Student: How does a binder grip a site that mixes charged and amide side chains, which need polar partners, with nonpolar patches, which need covering? The target is a predicted peptidoglycan domain-containing protein from Halanaerobiales.

Its sequence is: MSEKCRKLFEKAFEKILEYEGDYSNDEDDHGGKTKYGITEELARNVGYTGSIKELTLEKAKDIYYNNFWIKYNYNEIGDDRVAIECFEQAVNMGPDTAIKNLQKAYNLLSNNEIVVDGIVGPQTLNAVNNNCEHKDALLKLLNIFQAEKYIGIVKNDESQKKFIRGWLKRVEI

The starting 69-residue minibinder is: MSNFLNIDQLENDAESLQWLSLLDKHIKSAQEAQEKYPDDPKFTQALEAQIKEYRQQAKAVRKAMRKRR

Backbone model:
């Protein structure tokens, strides 16, 4: 049915596994207990009531697929690299920040700006899919905004310095 | 969190119908996940809330289409 949609999602999810890994319970990590990048807060918000340590990979995939990939329309972004980058940013930094980064990046490359509202709606999809000739530049700008966010986190909270080298591995400039 | 797309961005019936089709695909995806975990009522209830939100968005799209006529 949506085999191409699911196939791209599997590729995007593999990037999540590369960076988020298995179970973690670091008291200095704002997320607390995590597995596959899923925090206890996210788990409860999506109705997962079990222990984070016992979260299965298949359930984690279904959580990401329905609560991020489908919900925020990343499947509708025509360039696979841009779709995957937006999804990864949404998982790591939140969907509002990720979508606004996409909209701001588009606006820097276009004379016909779109609203920066954090919604992947018809205007954003038309802009990114049909009115952006410079997909490589768009992708670079998304990675630059990602790095800017990580730098900002450390500037606001020095206890986070121990994480920034790991975060910067996600930035592909 | 805003769960409505910006309805005024849908400029004609063709775009509106395409968006309705997208929302239907989202509903079907959530329903498929509910079927995988029938013994997990909290998880399926959370997915039901998503389905309700998608249906509300579809209702808003259809209302906007009627106003254009």
């Amino acid at each position: 049915m949506s085999e191409k949609c699911r196939k791209l999602f599997e590729k995007a999810f593999e990037k999540i596994l590369e960076y988020e890994g298995d179970y973690s319970n670091d008291e200095d990590d704002h997320g607390g207990k995590t597995k596959y990048g899923i925090t206890e807060e996210l788990a409860r918000n999506v109705g997962y009531t079990g222990s984070i340590k016992e979260l299965t990979l298949e359930k984690a995939k279904d959580i990401y697929y329905n609560n991020f990939w489908i919900k925020y329309n990343y499947n509708e972004i025509g360039d696979d690299r841009v779709a995957i980058e937006c999804f990864e940013q949404a998982v790591n930094m939140g969907p509002d920040t990720a979508i606004k980064n996409l909209q701001k990046a588009y606006n820097l490359l276009s004379n016909n700006e779109i609203v920066v509202d954090g919604i992947v709606g018809p205007q954003t999809l038309n802009a990114v899919n049909n009115n952006c000739e410079h997909k490589d530049a768009l992708l670079k700008l998304l990675n630059i905004f990602q790095a800017e966010k990580y730098i900002g986190i450390v500037k606001n909270d020095e206890s986070q310095k121990k994480f920034i080298r790991g975060w910067l591995k996600r930035v592909e400039i | 969190m805003s769960n409505f797309l910006n309805i005024d961005q849908l400029e004609n019936d063709a775009e509106s119908l395409q968006w309705l089709s997208l929302l239907d695909k989202h509903i079907k995806s959530a329903q498929e996940a509910q079927e995988k975990y029938p013994d997990d009522p909290k998880f399926t209830q959370a997915l039901e809330a998503q389905i309700k939100e998608y249906r509300q968005q579809a209702k808003a799209v259809r209302k906007a289409m009627r106003k254009r006529r």

Tutor: The binder must make up for the water it displaces. All structures and binding effects here are inferred by computation rather than observed.

Student: Is L10I+S29D+A46M a stronger binder than the start?

Tutor: No, it is predicted to be far weaker. Originally, binder L10 and A46 rest against target P122 and V46, while binder S29 in helix 1 hydrogen-bonds to target N66. The variant cannot be placed reliably, so contacts don't reveal the cause.

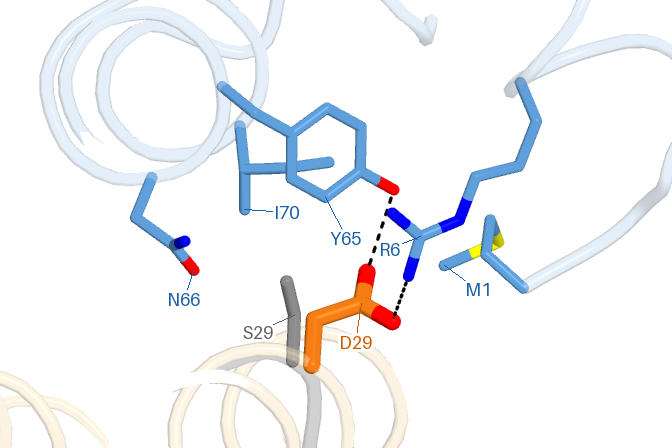
S29D near target Y65, N66 and I70, with the old side chain gray, the new one orange and target residues blue. Dashes in these pictures mark polar contacts in a single prediction; the text goes by what most predictions agree on, which may be fewer bonds.

Student: Should I expect F4I+F43Q+Q50T to leave binding intact?

Tutor: Binding is expected to be much worse than at the start, with no dependable bound structure. In the binder's original helix 2, F43 lies against target G47, K59 and I63, and Q50 hydrogen-bonds to target N67. Losing the ring or the amide's reach could matter.

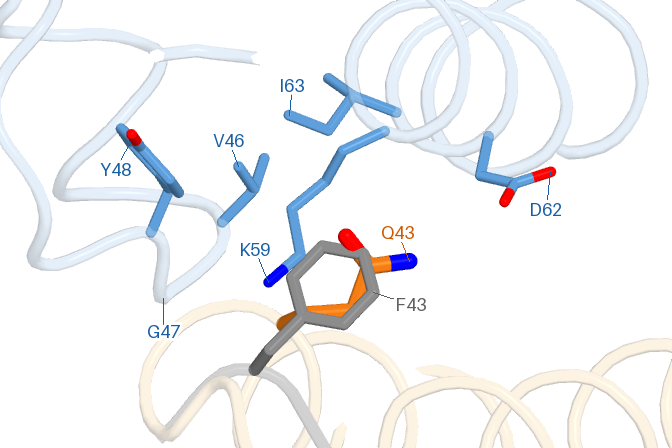
F43Q overlaid on the earlier pose, near target G47, K59 and I63.

Student: Characterise the outcome of E32R+K42E+F43S.

Tutor: Predicted binding is severely impaired, and the bound arrangement is uncertain. The binder again loses its F43 ring, but also reverses charges beside target M1 and T49, so the cause stays open.

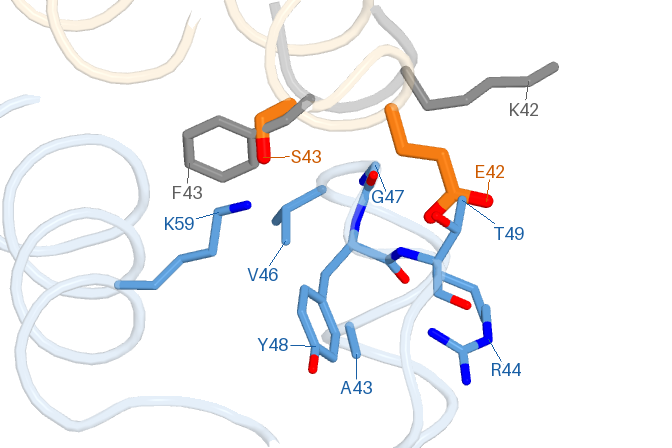
F43S and K42E overlaid on the earlier pose, near target G47, T49 and K59.

Student: Is F4Q+D8K+K42G bad news?

Tutor: No, it's good news for predicted binding, and this becomes the best design so far. Binder K42 leans on target G47 and T49, whereas glycine only grazes G47. Binder positions 4 and 8 remain peripheral. Binder M1 gains a backbone hydrogen bond to target K71, but binder F43 loses some packing, so contacts offer no simple explanation.

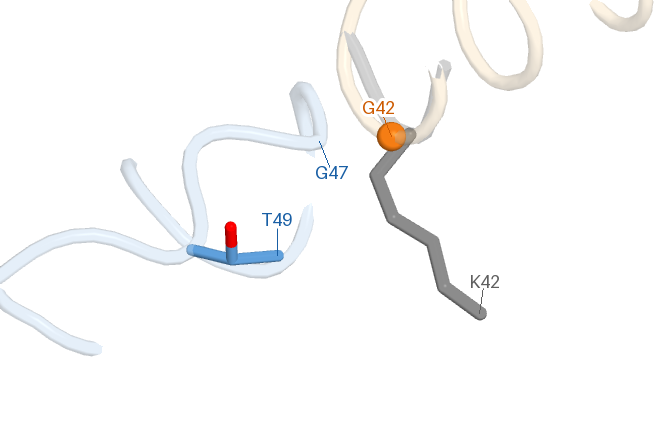
K42G beside target G47 and T49.

Student: Building on that, is binding preserved in Q9V+E15I+K25Q?

Tutor: No, it is greatly reduced in the prediction. Binder K25 gives up its salt bridge to target E76, and binder M1 and N3 lose hold of target K71. Binder position 9 stays marginal and 15 still meets target P122. No single change can be blamed.

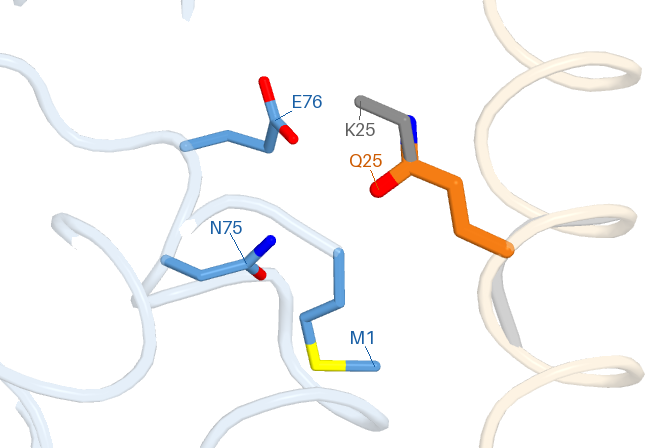
K25Q beside target N75 and E76.

Student: Is Q4V+Q18L+A30H stronger than the best design so far?

Tutor: No, it is modelled as weaker. Binder L18 keeps glutamine's contact with target P122. Binder H30 presses against target N66 and hydrogen-bonds to it, while binder Q50 loses its own bond there. The bulkier histidine may crowd that amide.

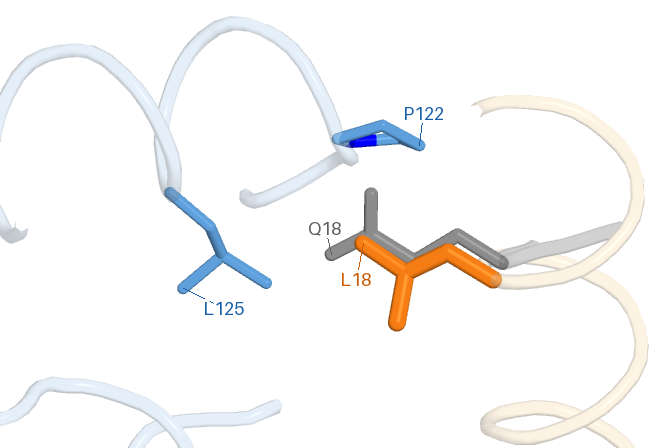
Q18L beside target P122 and L125.

Student: Does S2V+H26Q+A33L leave binding intact, or change it?

Tutor: It changes predicted binding for the better, and all three carry forward. Binder Q26 in helix 1 retains histidine's hydrogen bonds to target N73 and the I70 backbone, adding the K71 backbone. Unlike alanine, binder L33 reaches target D62 and N66, while binder V2 only brushes the target. A flexible amide and fuller packing may both help.

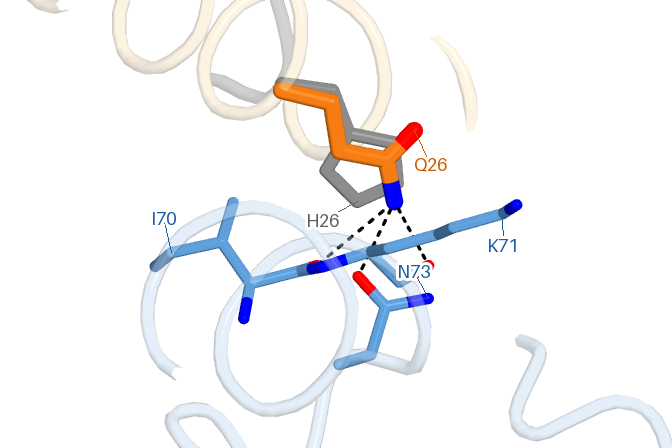
H26Q beside target I70, K71 and N73.

Student: Characterise the outcome of N3P+L22M.

Tutor: Computed binding improves, giving a new best design so far. In the binder's opening loop, P3 settles against target K71 and Y72, where asparagine has no lasting contact. Binder M22 keeps leucine's contacts with target N73 and E76 and adds L125. Proline may steady the loop, though its contribution isn't isolated.

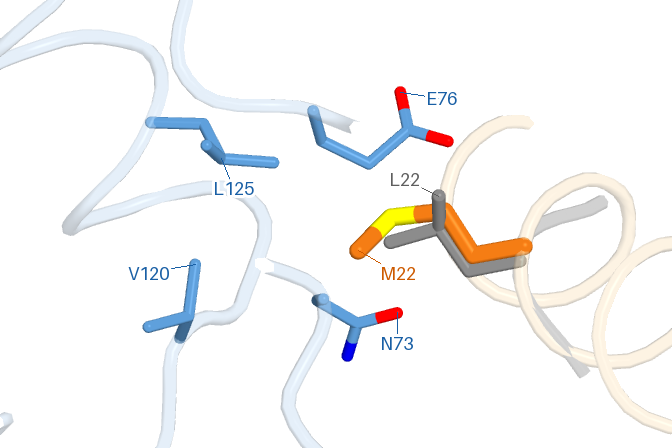
L22M beside target N73, E76 and L125.

Student: Is K25Y+Q26I+D40N bad news?

Tutor: Yes, predicted binding is far worse, and no trustworthy placement emerges. The binder loses the charges that pair with target E76 and K59. Isoleucine also cannot supply the side-chain hydrogen bonds of binder Q26, a plausible cost.

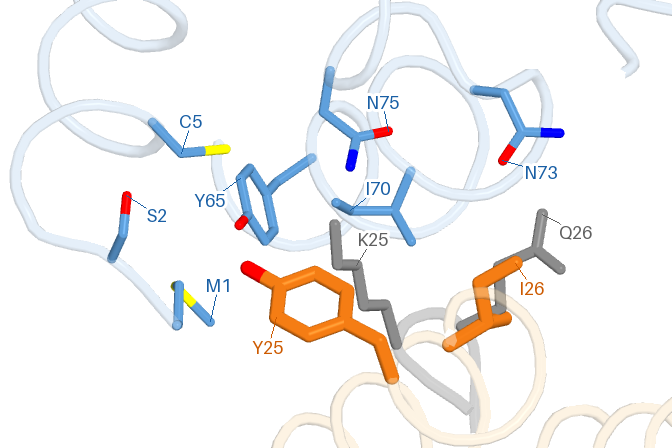
Q26I and K25Y overlaid on the earlier pose, near target I70, N73 and N75.

Student: Is binding preserved with L5F+Q50Y?

Tutor: No, it is predicted to fall. Binder F5 keeps leucine's contact with target I119 and adds P122. However, binder Y50 bonds only to target N67, where glutamine bridges N66 and N67, and binder A30 loses its backbone bond to target N66. Extra packing apparently doesn't compensate.

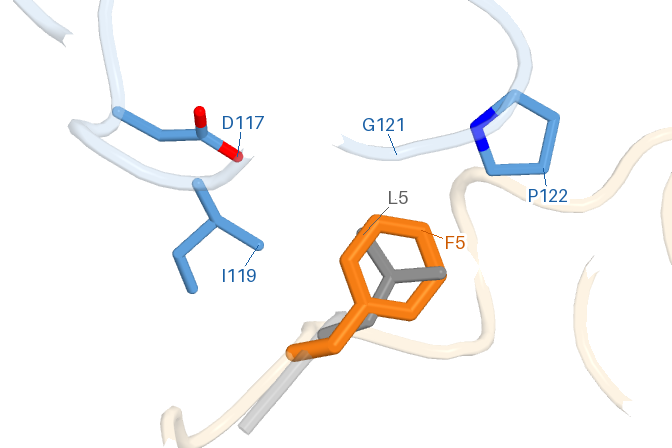
L5F beside target I119 and P122.

Student: Is E32T+Y37D+D40Y a stronger binder?

Tutor: No, it is computed to be much weaker. Between the binder's helices, D37 takes over D40's salt bridge to target K59, and Y40 meets target Y48 and G50. But binder Y37's packing and hydrogen bond to target D62 vanish, and a carboxylate near that acid may be repelled.

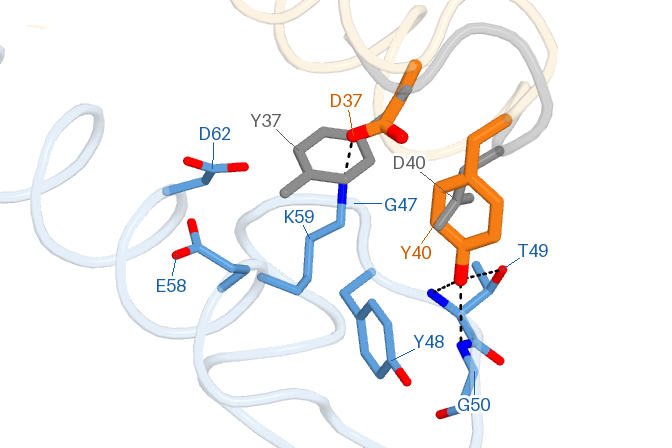
D40Y and Y37D near target Y48, G50, K59 and D62.

Student: Should I expect Q9M+K25M to alter binding?

Tutor: It is expected to stay about the same, and the variant isn't kept. Binder position 9 trades a hydrogen bond with target D117 for packing against V115 and Q123. Binder K25's salt bridge to target E76 disappears, suggesting its loss alone doesn't explain the earlier K25Q variant.

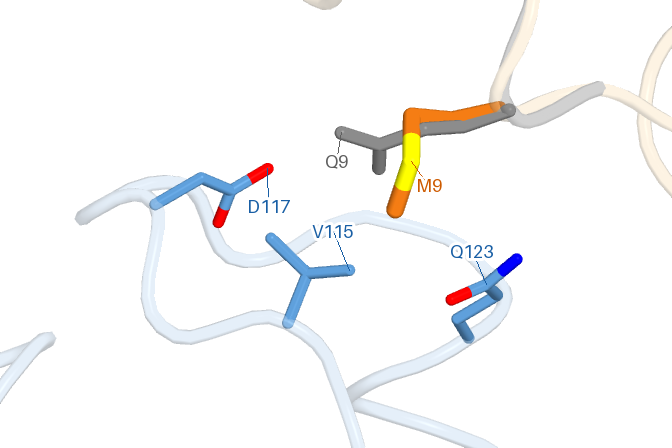
Q9M beside target V115, D117 and Q123.

Student: Characterise the outcome of P3A+E15I+Y37D.

Tutor: Modelled binding is heavily impaired. Binder A3 loses proline's packing against target K71 and Y72, and binder D37 again swaps tyrosine's contacts for a salt bridge to target K59. Binder I15 still touches target P122. Both E15I and Y37D recur in poor variants, but neither appears alone.

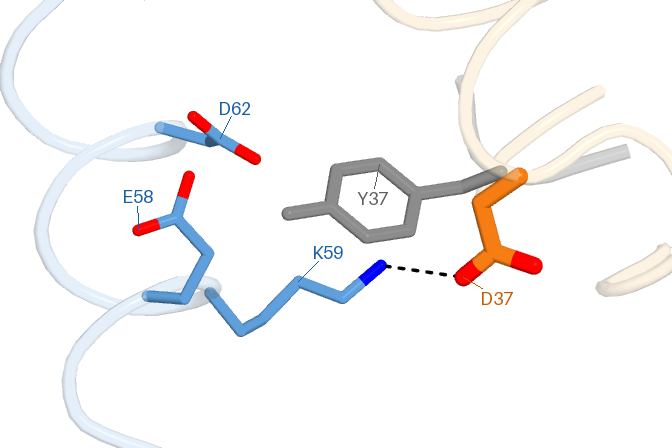
Y37D beside target E58, K59 and D62.

Student: Is Q18M+A30N+L47N bad news?

Tutor: Neither good nor bad in the prediction, so it isn't adopted. Binder M18 adds target L125 to its P122 contact. Binder N30 gains a side-chain bond to target N66 as binder Q50 loses its own, perhaps an even trade.

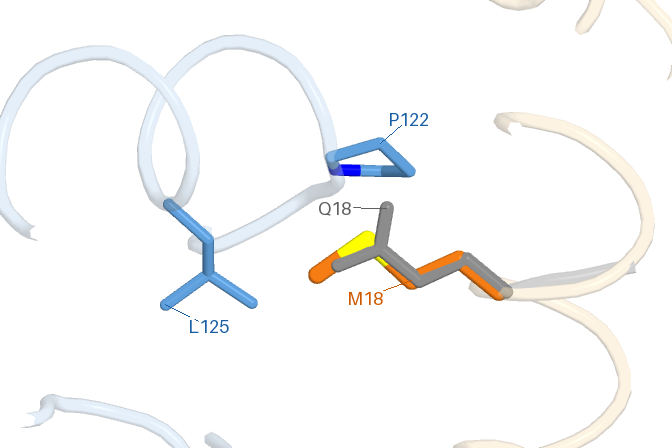
Q18M beside target P122 and L125.

Student: Is binding preserved in L5E+M22L?

Tutor: No, predicted binding drops. Binder L22 meets the same residues as methionine, but binder E5 leaves target I119, and binder M1 and P3 lose their contacts around target K71. That suggests a charge suits the nonpolar contact at binder position 5 poorly.

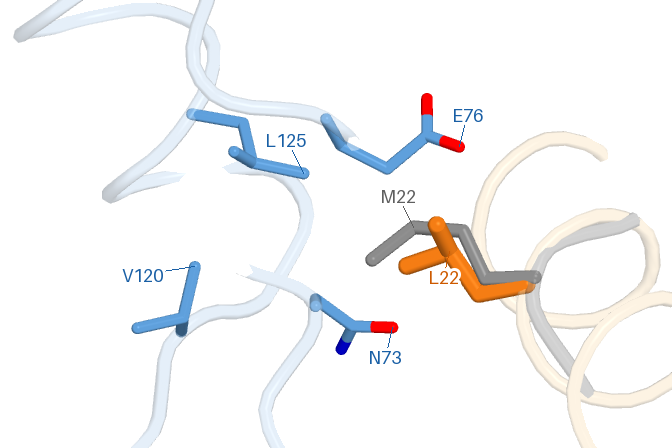
M22L beside target N73, E76 and L125.

Student: Is L5I+E32D+L47I stronger?

Tutor: No, it is modelled as roughly equivalent and isn't kept. Binder I5 still covers target I119, consistent with either aliphatic side chain serving. Binder positions 32 and 47 have little contact to lose.

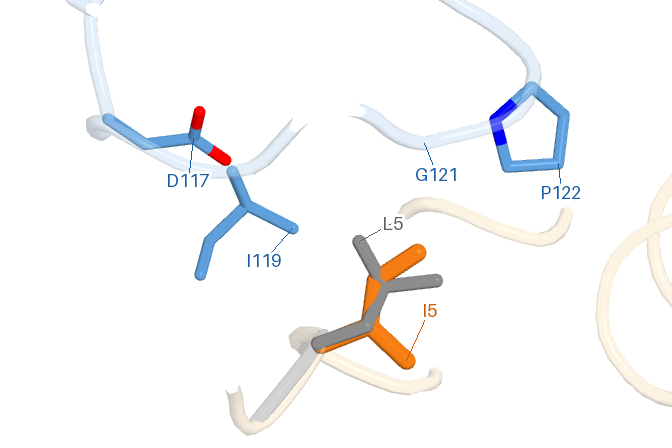
L5I beside target I119 and P122.

Student: Does Y37W+A46E leave binding intact, or change it?

Tutor: Essentially intact, by prediction, so the best design so far stands. Like tyrosine, binder W37 lies against target K59 and hydrogen-bonds to D62, suggesting that a ring with a donor fits. Binder E46 retains alanine's contact with target V46.

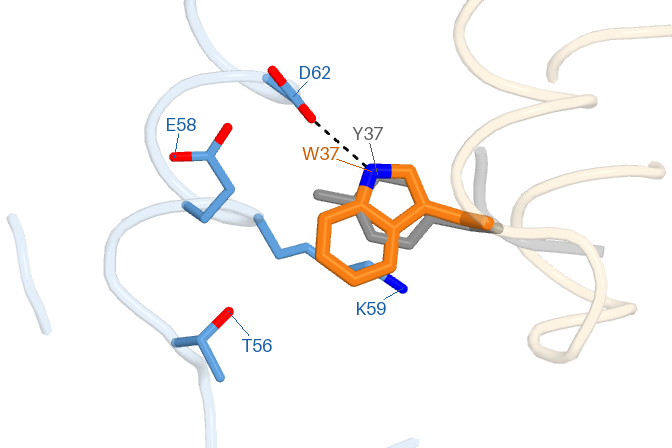
Y37W beside target E58, K59 and D62.

Student: Which design is best overall?

Tutor: The one carrying S2V+N3P+F4Q+D8K+L22M+H26Q+A33L+K42G, predicted to bind far better than the start, with a confidently modelled interface.

Its sequence is: MVPQLNIKQLENDAESLQWLSMLDKQIKSAQELQEKYPDDPGFTQALEAQIKEYRQQAKAVRKAMRKRR

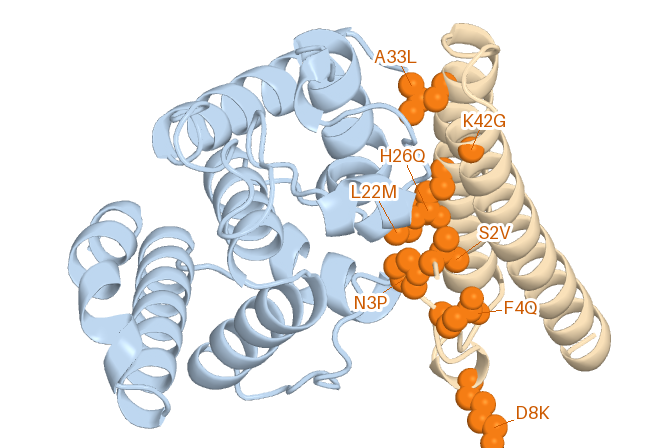
The final complex, with the target pale blue, the binder pale orange and side chains differing from the start as orange spheres.

Student: What does this target want from a binder?

Tutor: The predictions favor nonpolar cover: binder P3 against target K71 and Y72, leucine or isoleucine at binder position 5 against target I119, and binder W19 and M22 around target P122 and L125.

At the polar centre, they favor hydrogen bonding, with binder Q26 engaging target N73 and the nearby backbone, binder S29 meeting target N66, and binder Q50 bridging target N66 and N67. Around target K59, D62 and I63, they favor binder L33 and F43 for packing, tyrosine or tryptophan at 37, and complementary charges at K36 and D40.

They argue against acids at binder positions 5 and 37, polar replacements for F43, and isoleucine at 26. Each preference is an inference, since every variant combines several changes.